# Fitting a minibinder to a DUF1871 domain-containing protein

The surface that this minibinder covers on its target, a DUF1871 domain-containing protein, is largely helical, with exposed hydrophobic side chains set among acidic ones.

Target sequence: MNQQKIEQIKSILKHWNPLGNAEHSIQDLNDYETEVDDIIFNLEIDYDFPEKSVTKNQLSKIVKEVLNQAFGLHLTNSECDAPSEEILKVLNHR

Starting binder, 83 residues: SSKDYYLERFEKAAEKGIDIDLSARVLAGYPVRRSSGIPLSELGEKAEYYAEALKNALKIEDKEERKKELEKIIDEVIAFLRQ

A model of the two together, with the target as the first chain:
């Protein structure tokens, strides 16, 4: 995964702002850098990314699980769909 | 639990030969760290120490020995974060 794609995904999560006002209380959030790394890690483990492509639904599940685990959120798969479509475009871009 | 979750993830990473700085990044995102209030800069030195320990543990070929070493490392991280 190149750094430009990582920065684009960080920007997507930042603009989506799943933490809302709690964003300001998270020490060293660094635009969700850790969570982006964790998303990529789980895609590698569960779906053999990048050797195999991933679907939006698979990505939405990973995004939900990573953020809920990291921040104690209660996101649903559907709440993660729009940001996951944006992330998938980044992942698929050559 | 978070411990069981990361143990399973690290075991799969070892089986797939997934290398590296990712293990340190996953540890940095560990929920106990964020709830502890410890700043990331303070974890920098400890994170490097634990990342090296995890990298070495992931290279252990014997599955049972690897699991014991991973559990030991994760328990040390949790103990550090709760002091």
């Amino acid at each position: 995964m190149n750094q430009q794609k990582i920065e684009q995904i960080k920007s997507i999560l930042k603009h989506w702002n799943p933490l809302g006002n709690a964003e300001h209380s998270i020490q060293d959030l660094n635009d969700y850098e850790t969570e982006v790394d964790d998303i990529i890690f789980n895609l590698e483990i569960d779906y053999d990314f990048p050797e195999k492509s991933v679907t939006k639904n698979q990505l939405s599940k990973i995004v939900k699980e990573v953020l809920n685990q990291a921040f104690g959120l209660h996101l649903t798969n559907s709440e993660c769909d729009a940001p996951s479509e944006e992330i998938l475009k980044v992942l698929n871009h050559r | 639990s978070s411990k069981d979750y990361y143990l399973e993830r690290f075991e799969k990473a070892a089986e797939k030969g997934i290398d590296i700085d990712l293990s340190a990044r996953v540890l940095a995102g560990y929920p106990v760290r964020r709830s502890s209030g410890i700043p990331l800069s303070e974890l920098g030195e400890k994170a490097e120490y634990y990342a090296e320990a995890l990298k070495n543990a992931l290279k252990i070929e014997d599955k049972e020995e690897r699991k014991k070493e991973l559990e030991k490392i994760i328990d040390e991280v949790i103990a550090f974060l709760r002091q």

All structures and binding effects here are computed, and none is measured. Each round mutates the parent sequence, meaning the best design so far. Target residues are labelled as such, and all others belong to the binder.

## Round 1

Ala13 rests on target Phe41, Pro39 grazes target Gln27 and Asp28, and Leu40 meets target Asp28 through packing and a backbone hydrogen bond. Consider Ala13 to Gly, Pro39 to Lys and Leu40 to Arg, which together leave predicted binding about the same. The parent sequence stays.

Arg40 keeps the old contacts, plausibly because a backbone bond needs no particular side chain. Gly13 only brushes the target, and Tyr5 loses its hydrogen bond to target Asn42.

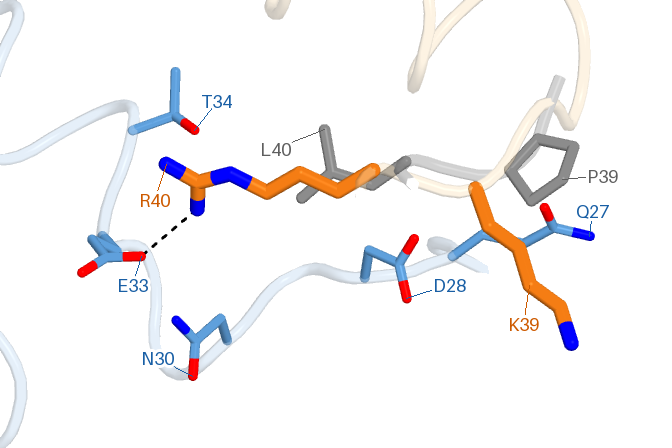
Leu40 to Arg and Pro39 to Lys near target Gln27 and Asp28, with old side chains gray, new ones orange and target residues blue. Each close-up shows one of several predicted models, with close polar atoms joined by dashes; the text counts only contacts that most of the models share.

## Round 2

The mutations are Lys12 to Arg, Ser23 to Phe and Arg34 to Met. Lys12 lies against target Ile45, Ser23 has no steady contact, and Arg34 pairs with target Glu35 while touching target Phe71. The variant is predicted to gain a great deal of affinity, and it becomes the parent sequence.

In a shifted pose, Arg12 adds a salt bridge to target Asp46, Phe23 and Ile18 pack against target Phe41, and Met34 leaves the interface. Fuller burial of the target's aromatic ring may outweigh the lost Arg34 contacts, though no mutation is tested alone.

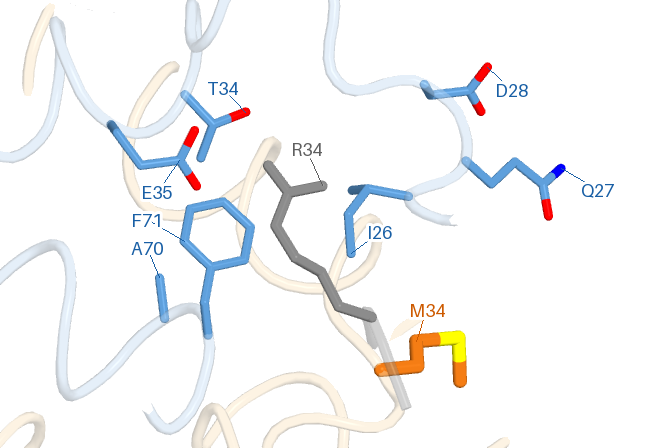
Arg34 to Met near target Glu35 and Phe71.

## Round 3

Loop residue Ile18 covers target Phe41, Glu44 and Ile45, while Asp19, Val32 and Ser36 only skim the surface. Scoring Ile18 to Leu, Asp19 to Arg, Val32 to Ile and Ser36 to Ala suggests far poorer predicted binding.

No reliable pose emerges. Leucine's different branching may spoil a close fit, but there are no contacts to confirm this.

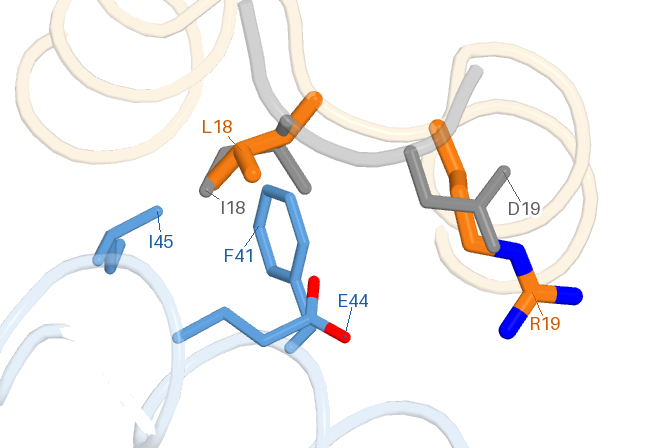
Ile18 to Leu and Asp19 to Arg beside target Phe41, Glu44 and Ile45.

## Round 4

This round makes Ser2 to Phe, Val32 to Leu and Arg33 to Ala. Ser2 has no steady partner, Val32 grazes target Gln27, and Arg33 bridges to target Glu35 while lying on target Leu29 and Phe71. Versus the parent sequence, the variant is predicted to be much the weaker binder.

Its placement is uncertain. Alanine offers neither arginine's charge nor its reach, which may explain the loss.

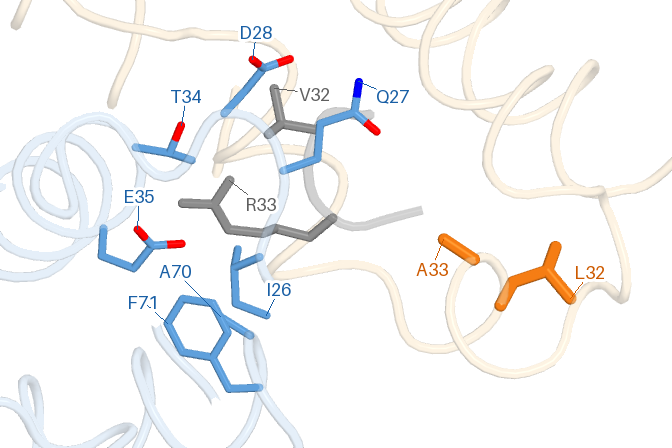
Arg33 to Ala and Val32 to Leu, laid onto the parent pose near target Gln27, Glu35 and Phe71.

## Round 5

The variant assessed here carries Ser2 to Gln, Leu22 to Asn and Val26 to His. Ser2 is free of the target, whereas Leu22 and Val26 on helix 2 both cover target Asp37 and Phe41. Modelled binding is far weaker than that of the parent sequence.

The pose shifts, with hydrogen bonds from Gln2 to target Gln69 and from His26 to target Asp38. However, positions 22 and 26 both release target Phe41, and Arg25 loses its salt bridge to target Asp37. The new polar bonds apparently cannot repay these losses.

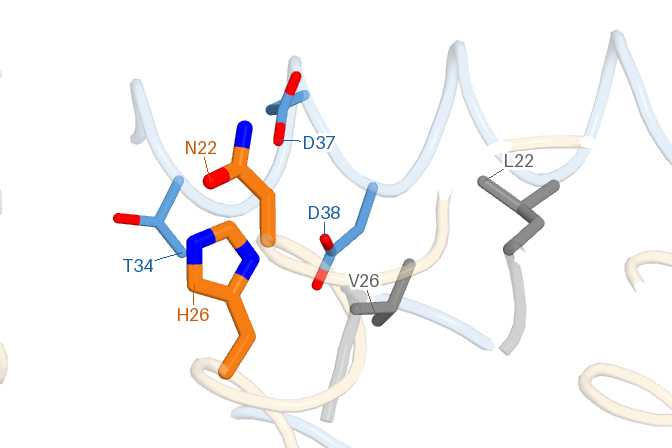
Val26 to His and Leu22 to Asn near target Thr34, Asp37 and Asp38, with the old binder laid onto the new pose.

## Round 6

Lys16 bonds to the backbone of target Glu44 and Ile45 and pairs with target Asp48. Asp19 brushes target Glu44, and Leu22 covers target Asp37, Ile40 and Phe41. Consider Lys16 to Phe, Asp19 to Lys and Leu22 to Arg, which greatly worsen predicted binding.

No dependable complex results. The chemistry seems mismatched twice over: phenylalanine cannot make lysine's polar bonds, and arginine brings charge into a largely nonpolar contact.

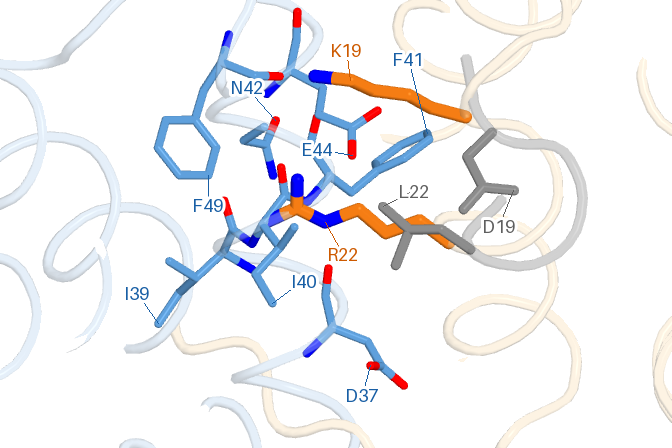
Leu22 to Arg and Asp19 to Lys, laid onto the parent pose near target Asp37, Ile40, Phe41 and Glu44.

## Round 7

Ile18 to Leu, at the contact with target Phe41, Glu44 and Ile45, now accompanies Gly29 to Asn and Val32 to Ser, at positions grazing target Thr34 and Gln27 respectively. The variant is expected to lose much of its affinity.

Leu18 keeps target Glu44 and Ile45 but no longer packs against target Phe41, suggesting that shape matters as well as hydrophobicity. Ser32 also loses touch and Arg25 stops packing against target Asp37, so the cause may be shared.

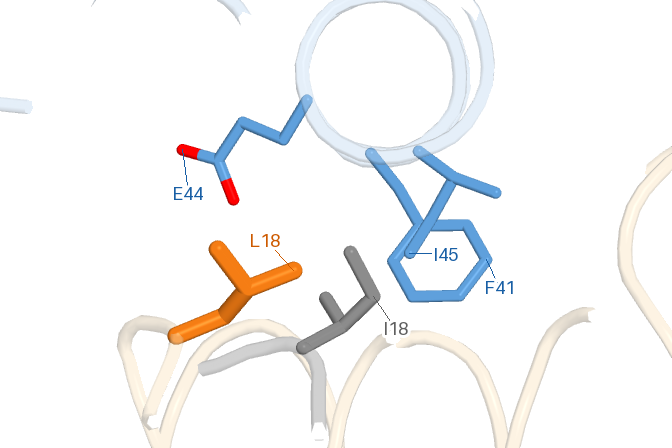
Ile18 to Leu beside target Phe41, Glu44 and Ile45.

## Round 8

Arg12 and Arg33 form salt bridges with target Asp46 and Glu35 respectively, and Phe23 meets target Phe41. Scoring Arg12 to His, Phe23 to Tyr and Arg33 to Glu points to far poorer computed binding.

The binder finds no convincing position. Glu33 would face a like charge and His12 would be mostly neutral, so both bridges are probably lost. The effect of tyrosine's hydroxyl cannot be separated out.

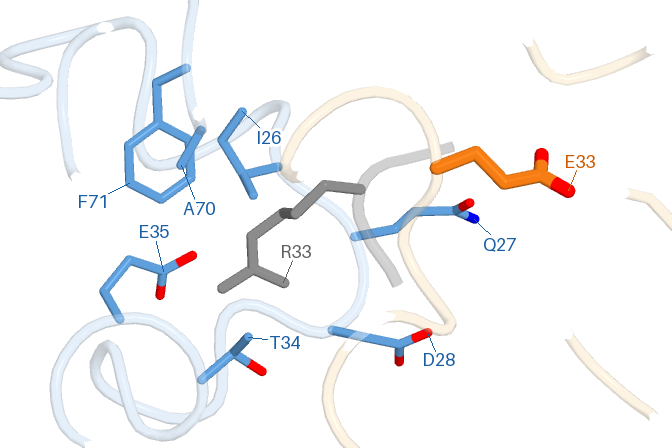
Arg33 to Glu near target Asp28, Glu35 and Phe71.

## Round 9

Ala14 to Lys, Ala47 to Ile and Arg82 to Lys fall on helices 1, 3 and 4, at positions without steady target contact. Versus the parent sequence, this variant is predicted to be the stronger binder, and all three mutations carry forward.

The new residues also stay off the target. Arg33 gains hydrogen bonds to the backbone of target Gln27 and Asp28 and packs against target Thr34. The effect seems indirect, and the contacts do not reveal its origin.

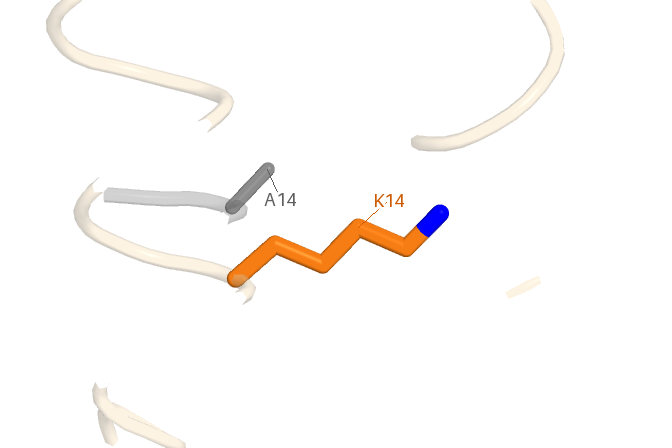
Ala14 to Lys, with no target residue close enough to draw.

## Round 10

Under assessment are Arg9 to Leu, Arg12 to Val and Ile18 to Glu. All three old residues touch target Ile45, and Arg9 also hydrogen-bonds to target Asn42 and pairs with target Asp46. Predicted binding is far weaker than that of the parent sequence.

The pose is unresolved. Removing two positive charges and putting a carboxylate beside target Glu44 probably disfavors an approach to this acidic surface.

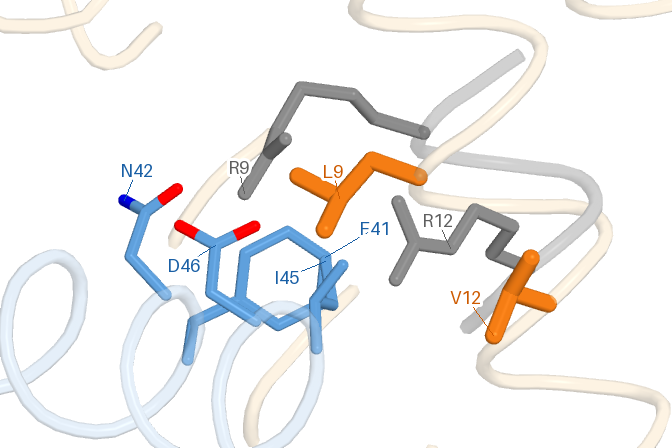
Arg9 to Leu and Arg12 to Val, laid onto the parent pose near target Asn42, Ile45 and Asp46.

## Round 11

Leu22 and Val26 press against target Asp37 and Phe41, Arg25 pairs with that same aspartate, and Pro31 has no steady contact. Consider Leu22 to Glu, Arg25 to Glu, Val26 to Leu and Pro31 to Ile, which sharply reduce modelled binding.

No trustworthy arrangement appears. Repulsion between the new glutamates and target Asp37 is a likely cause.

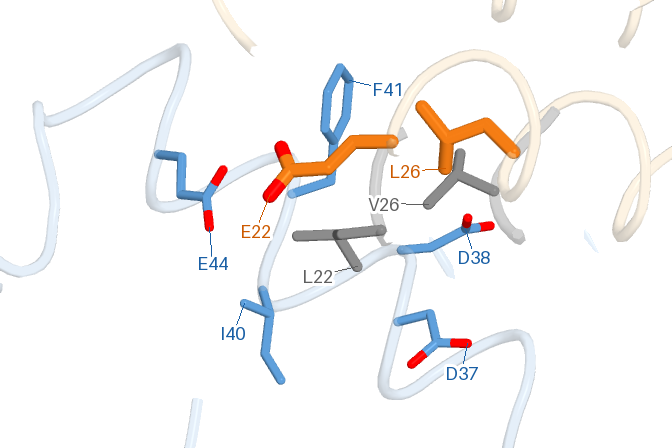
Val26 to Leu and Leu22 to Glu near target Asp37, Asp38 and Phe41.

## Round 12

The mutations are Arg12 to Phe, Lys16 to Asn, Ile18 to Glu and Val26 to Trp. The first three positions surround target Ile45, with Lys16 reaching target Asp48, while Val26 sits on target Asp37, Asp38 and Phe41. The variant is predicted to lose affinity heavily.

Its binding mode is unclear. Tryptophan may be too bulky for valine's place, and asparagine cannot keep lysine's salt bridge.

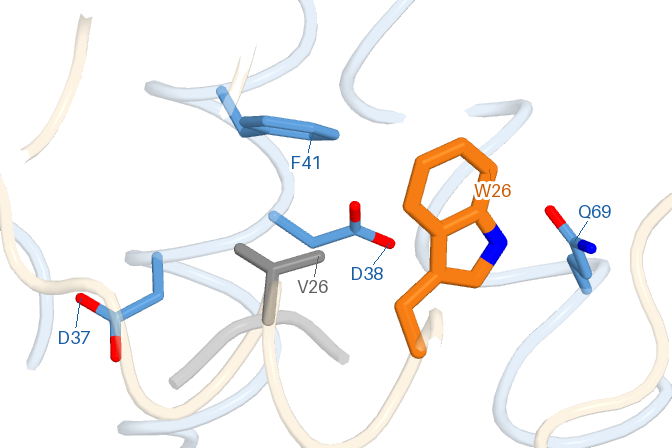
Val26 to Trp, laid onto the parent pose near target Asp37, Asp38 and Phe41.

## Round 13

Arg9 and Lys16 pair with target Asp46 and Asp48 respectively, and Ser35 hydrogen-bonds to the backbone of target Ala70. Scoring Arg9 to Ala, Lys16 to Met and Ser35 to Arg suggests much poorer predicted binding.

The complex cannot be placed reliably. Helix 1 gives up charged anchors, and an arginine added on helix 2 apparently cannot stand in for them.

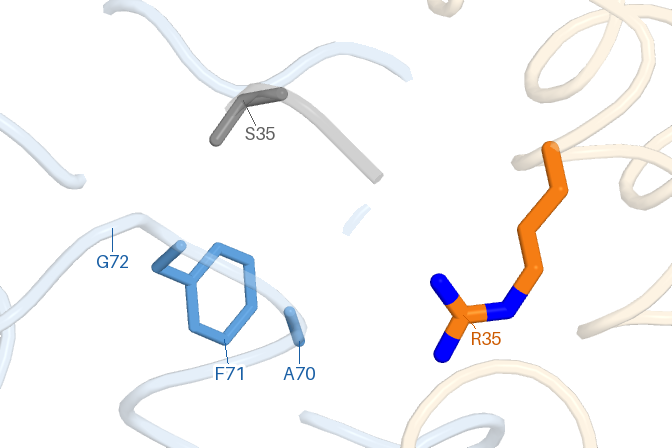
Ser35 to Arg, laid onto the parent pose near target Ala70 and Phe71.

## Round 14

Arg9 to Glu alters the partner of target Asn42 and Asp46, while Leu22 to Asp and Phe23 to Leu alter residues lying on target Phe41. Versus the parent sequence, the variant is expected to be by far the weaker binder.

No pose is well supported. The new carboxylates would face target Asp46 and Asp37, probably adding repulsion to a loss of nonpolar packing.

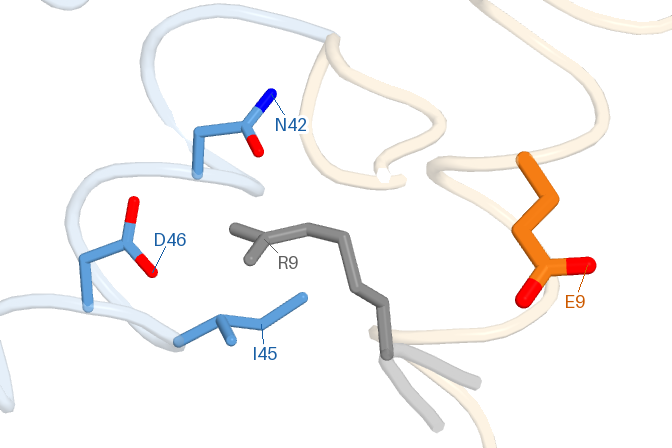
Arg9 to Glu, laid onto the parent pose near target Asn42, Ile45 and Asp46.

## Round 15

Here the variant combines Arg9 to Met, Ala13 to Lys and Ile18 to Leu. Arg9 bonds to target Asn42 and Asp46, and Ala13 and Ile18 both fit against target Phe41 and Ile45. Computed binding falls far below that of the parent sequence.

The geometry remains undetermined. Methionine lacks arginine's charged tip, lysine may crowd the space alanine fills, and Leu18 may again fit poorly.

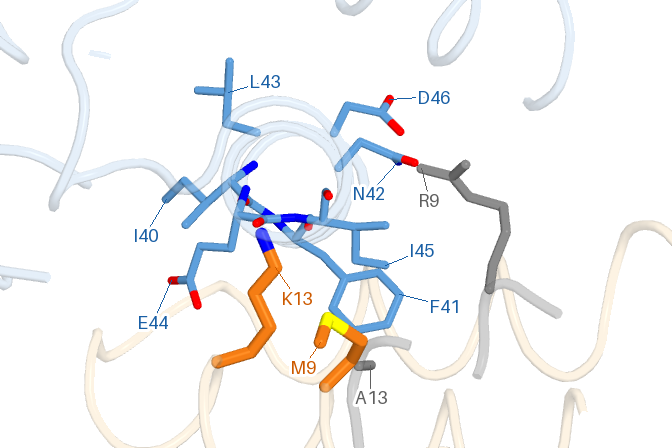
Ala13 to Lys and Arg9 to Met, laid onto the parent pose near target Phe41, Asn42, Ile45 and Asp46.

## Round 16

Arg9 and Arg25 bridge to target Asp46 and Asp37 respectively, Leu22 covers target Asp37 and Phe41, and Tyr30 skims target Asp38 and Phe41. Consider Arg9 to Ala, Leu22 to Glu, Arg25 to Glu and Tyr30 to Phe, which severely weaken predicted binding.

No credible pose is found. The same glutamate pair appears in round 11, which supports, without isolating, repulsion near target Asp37.

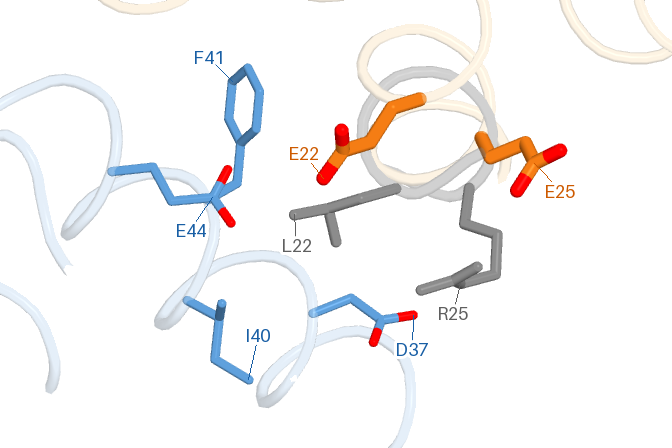
Leu22 to Glu and Arg25 to Glu near target Asp37, Phe41 and Glu44.

## Round 17

Pro31 to Leu lies in helix 2, Ile38 to Glu in a loop, and Glu42 to Asn and Glu48 to Lys in helix 3. None of the old residues steadily contacts the target. The variant is predicted to gain affinity, and it becomes the parent sequence.

The replacements make no steady contact either. Elsewhere, Tyr5 gains packing against target Glu65 and Gln69, and Phe10 against target Phe41, while hydrogen bonds from Tyr6 to target Gln69 and from Arg33 to target Gln27 disappear. A less negative binder or an adjusted helix 2 might help, but the contacts do not settle the cause.

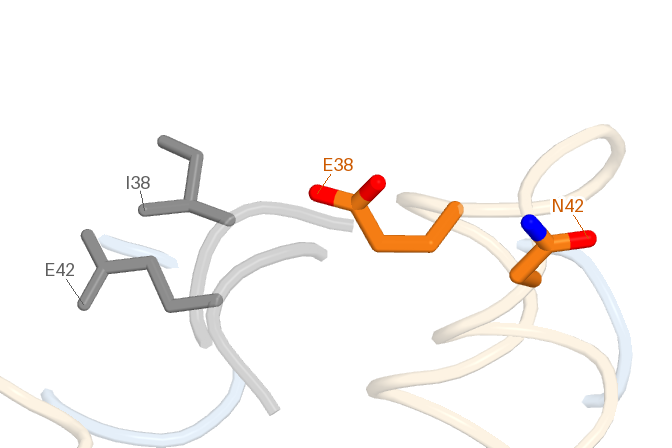
Ile38 to Glu and Glu42 to Asn, with the old binder laid onto the new pose and no target residue close enough to draw.

## What the target asks of a binder

The best design combines the mutations of rounds 2, 9 and 17, and its predicted binding is far better than that of the starting binder.

Final sequence: SSKDYYLERFERAKEKGIDIDLFARVLAGYLVRMSSGEPLSNLGEKIKYYAEALKNALKIEDKEERKKELEKIIDEVIAFLKQ

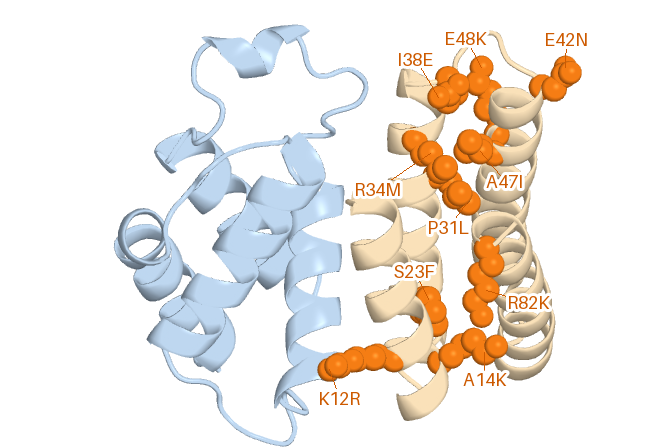
The final complex, with the target pale blue, the binder pale orange and side chains that differ from the start as orange spheres.

The predictions favor a close nonpolar cover over target Phe41 and Ile45: small Ala13, branched Ile18, Leu22 and Val26, and aromatic Phe10 and Phe23. Around it they favor long, positive side chains, with Arg9, Lys16, Arg25 and Arg33 meeting target Asp46, Asp48, Asp37 and Glu35 respectively.

They disfavor variants that neutralize or reverse those charges, put polar or charged groups into the nonpolar cover, enlarge positions 13 or 26, or exchange Ile18 even for leucine. Because the mutations come in groups, each preference is an inference. With this interface in place, the further predicted gains come from positions that do not themselves contact the target.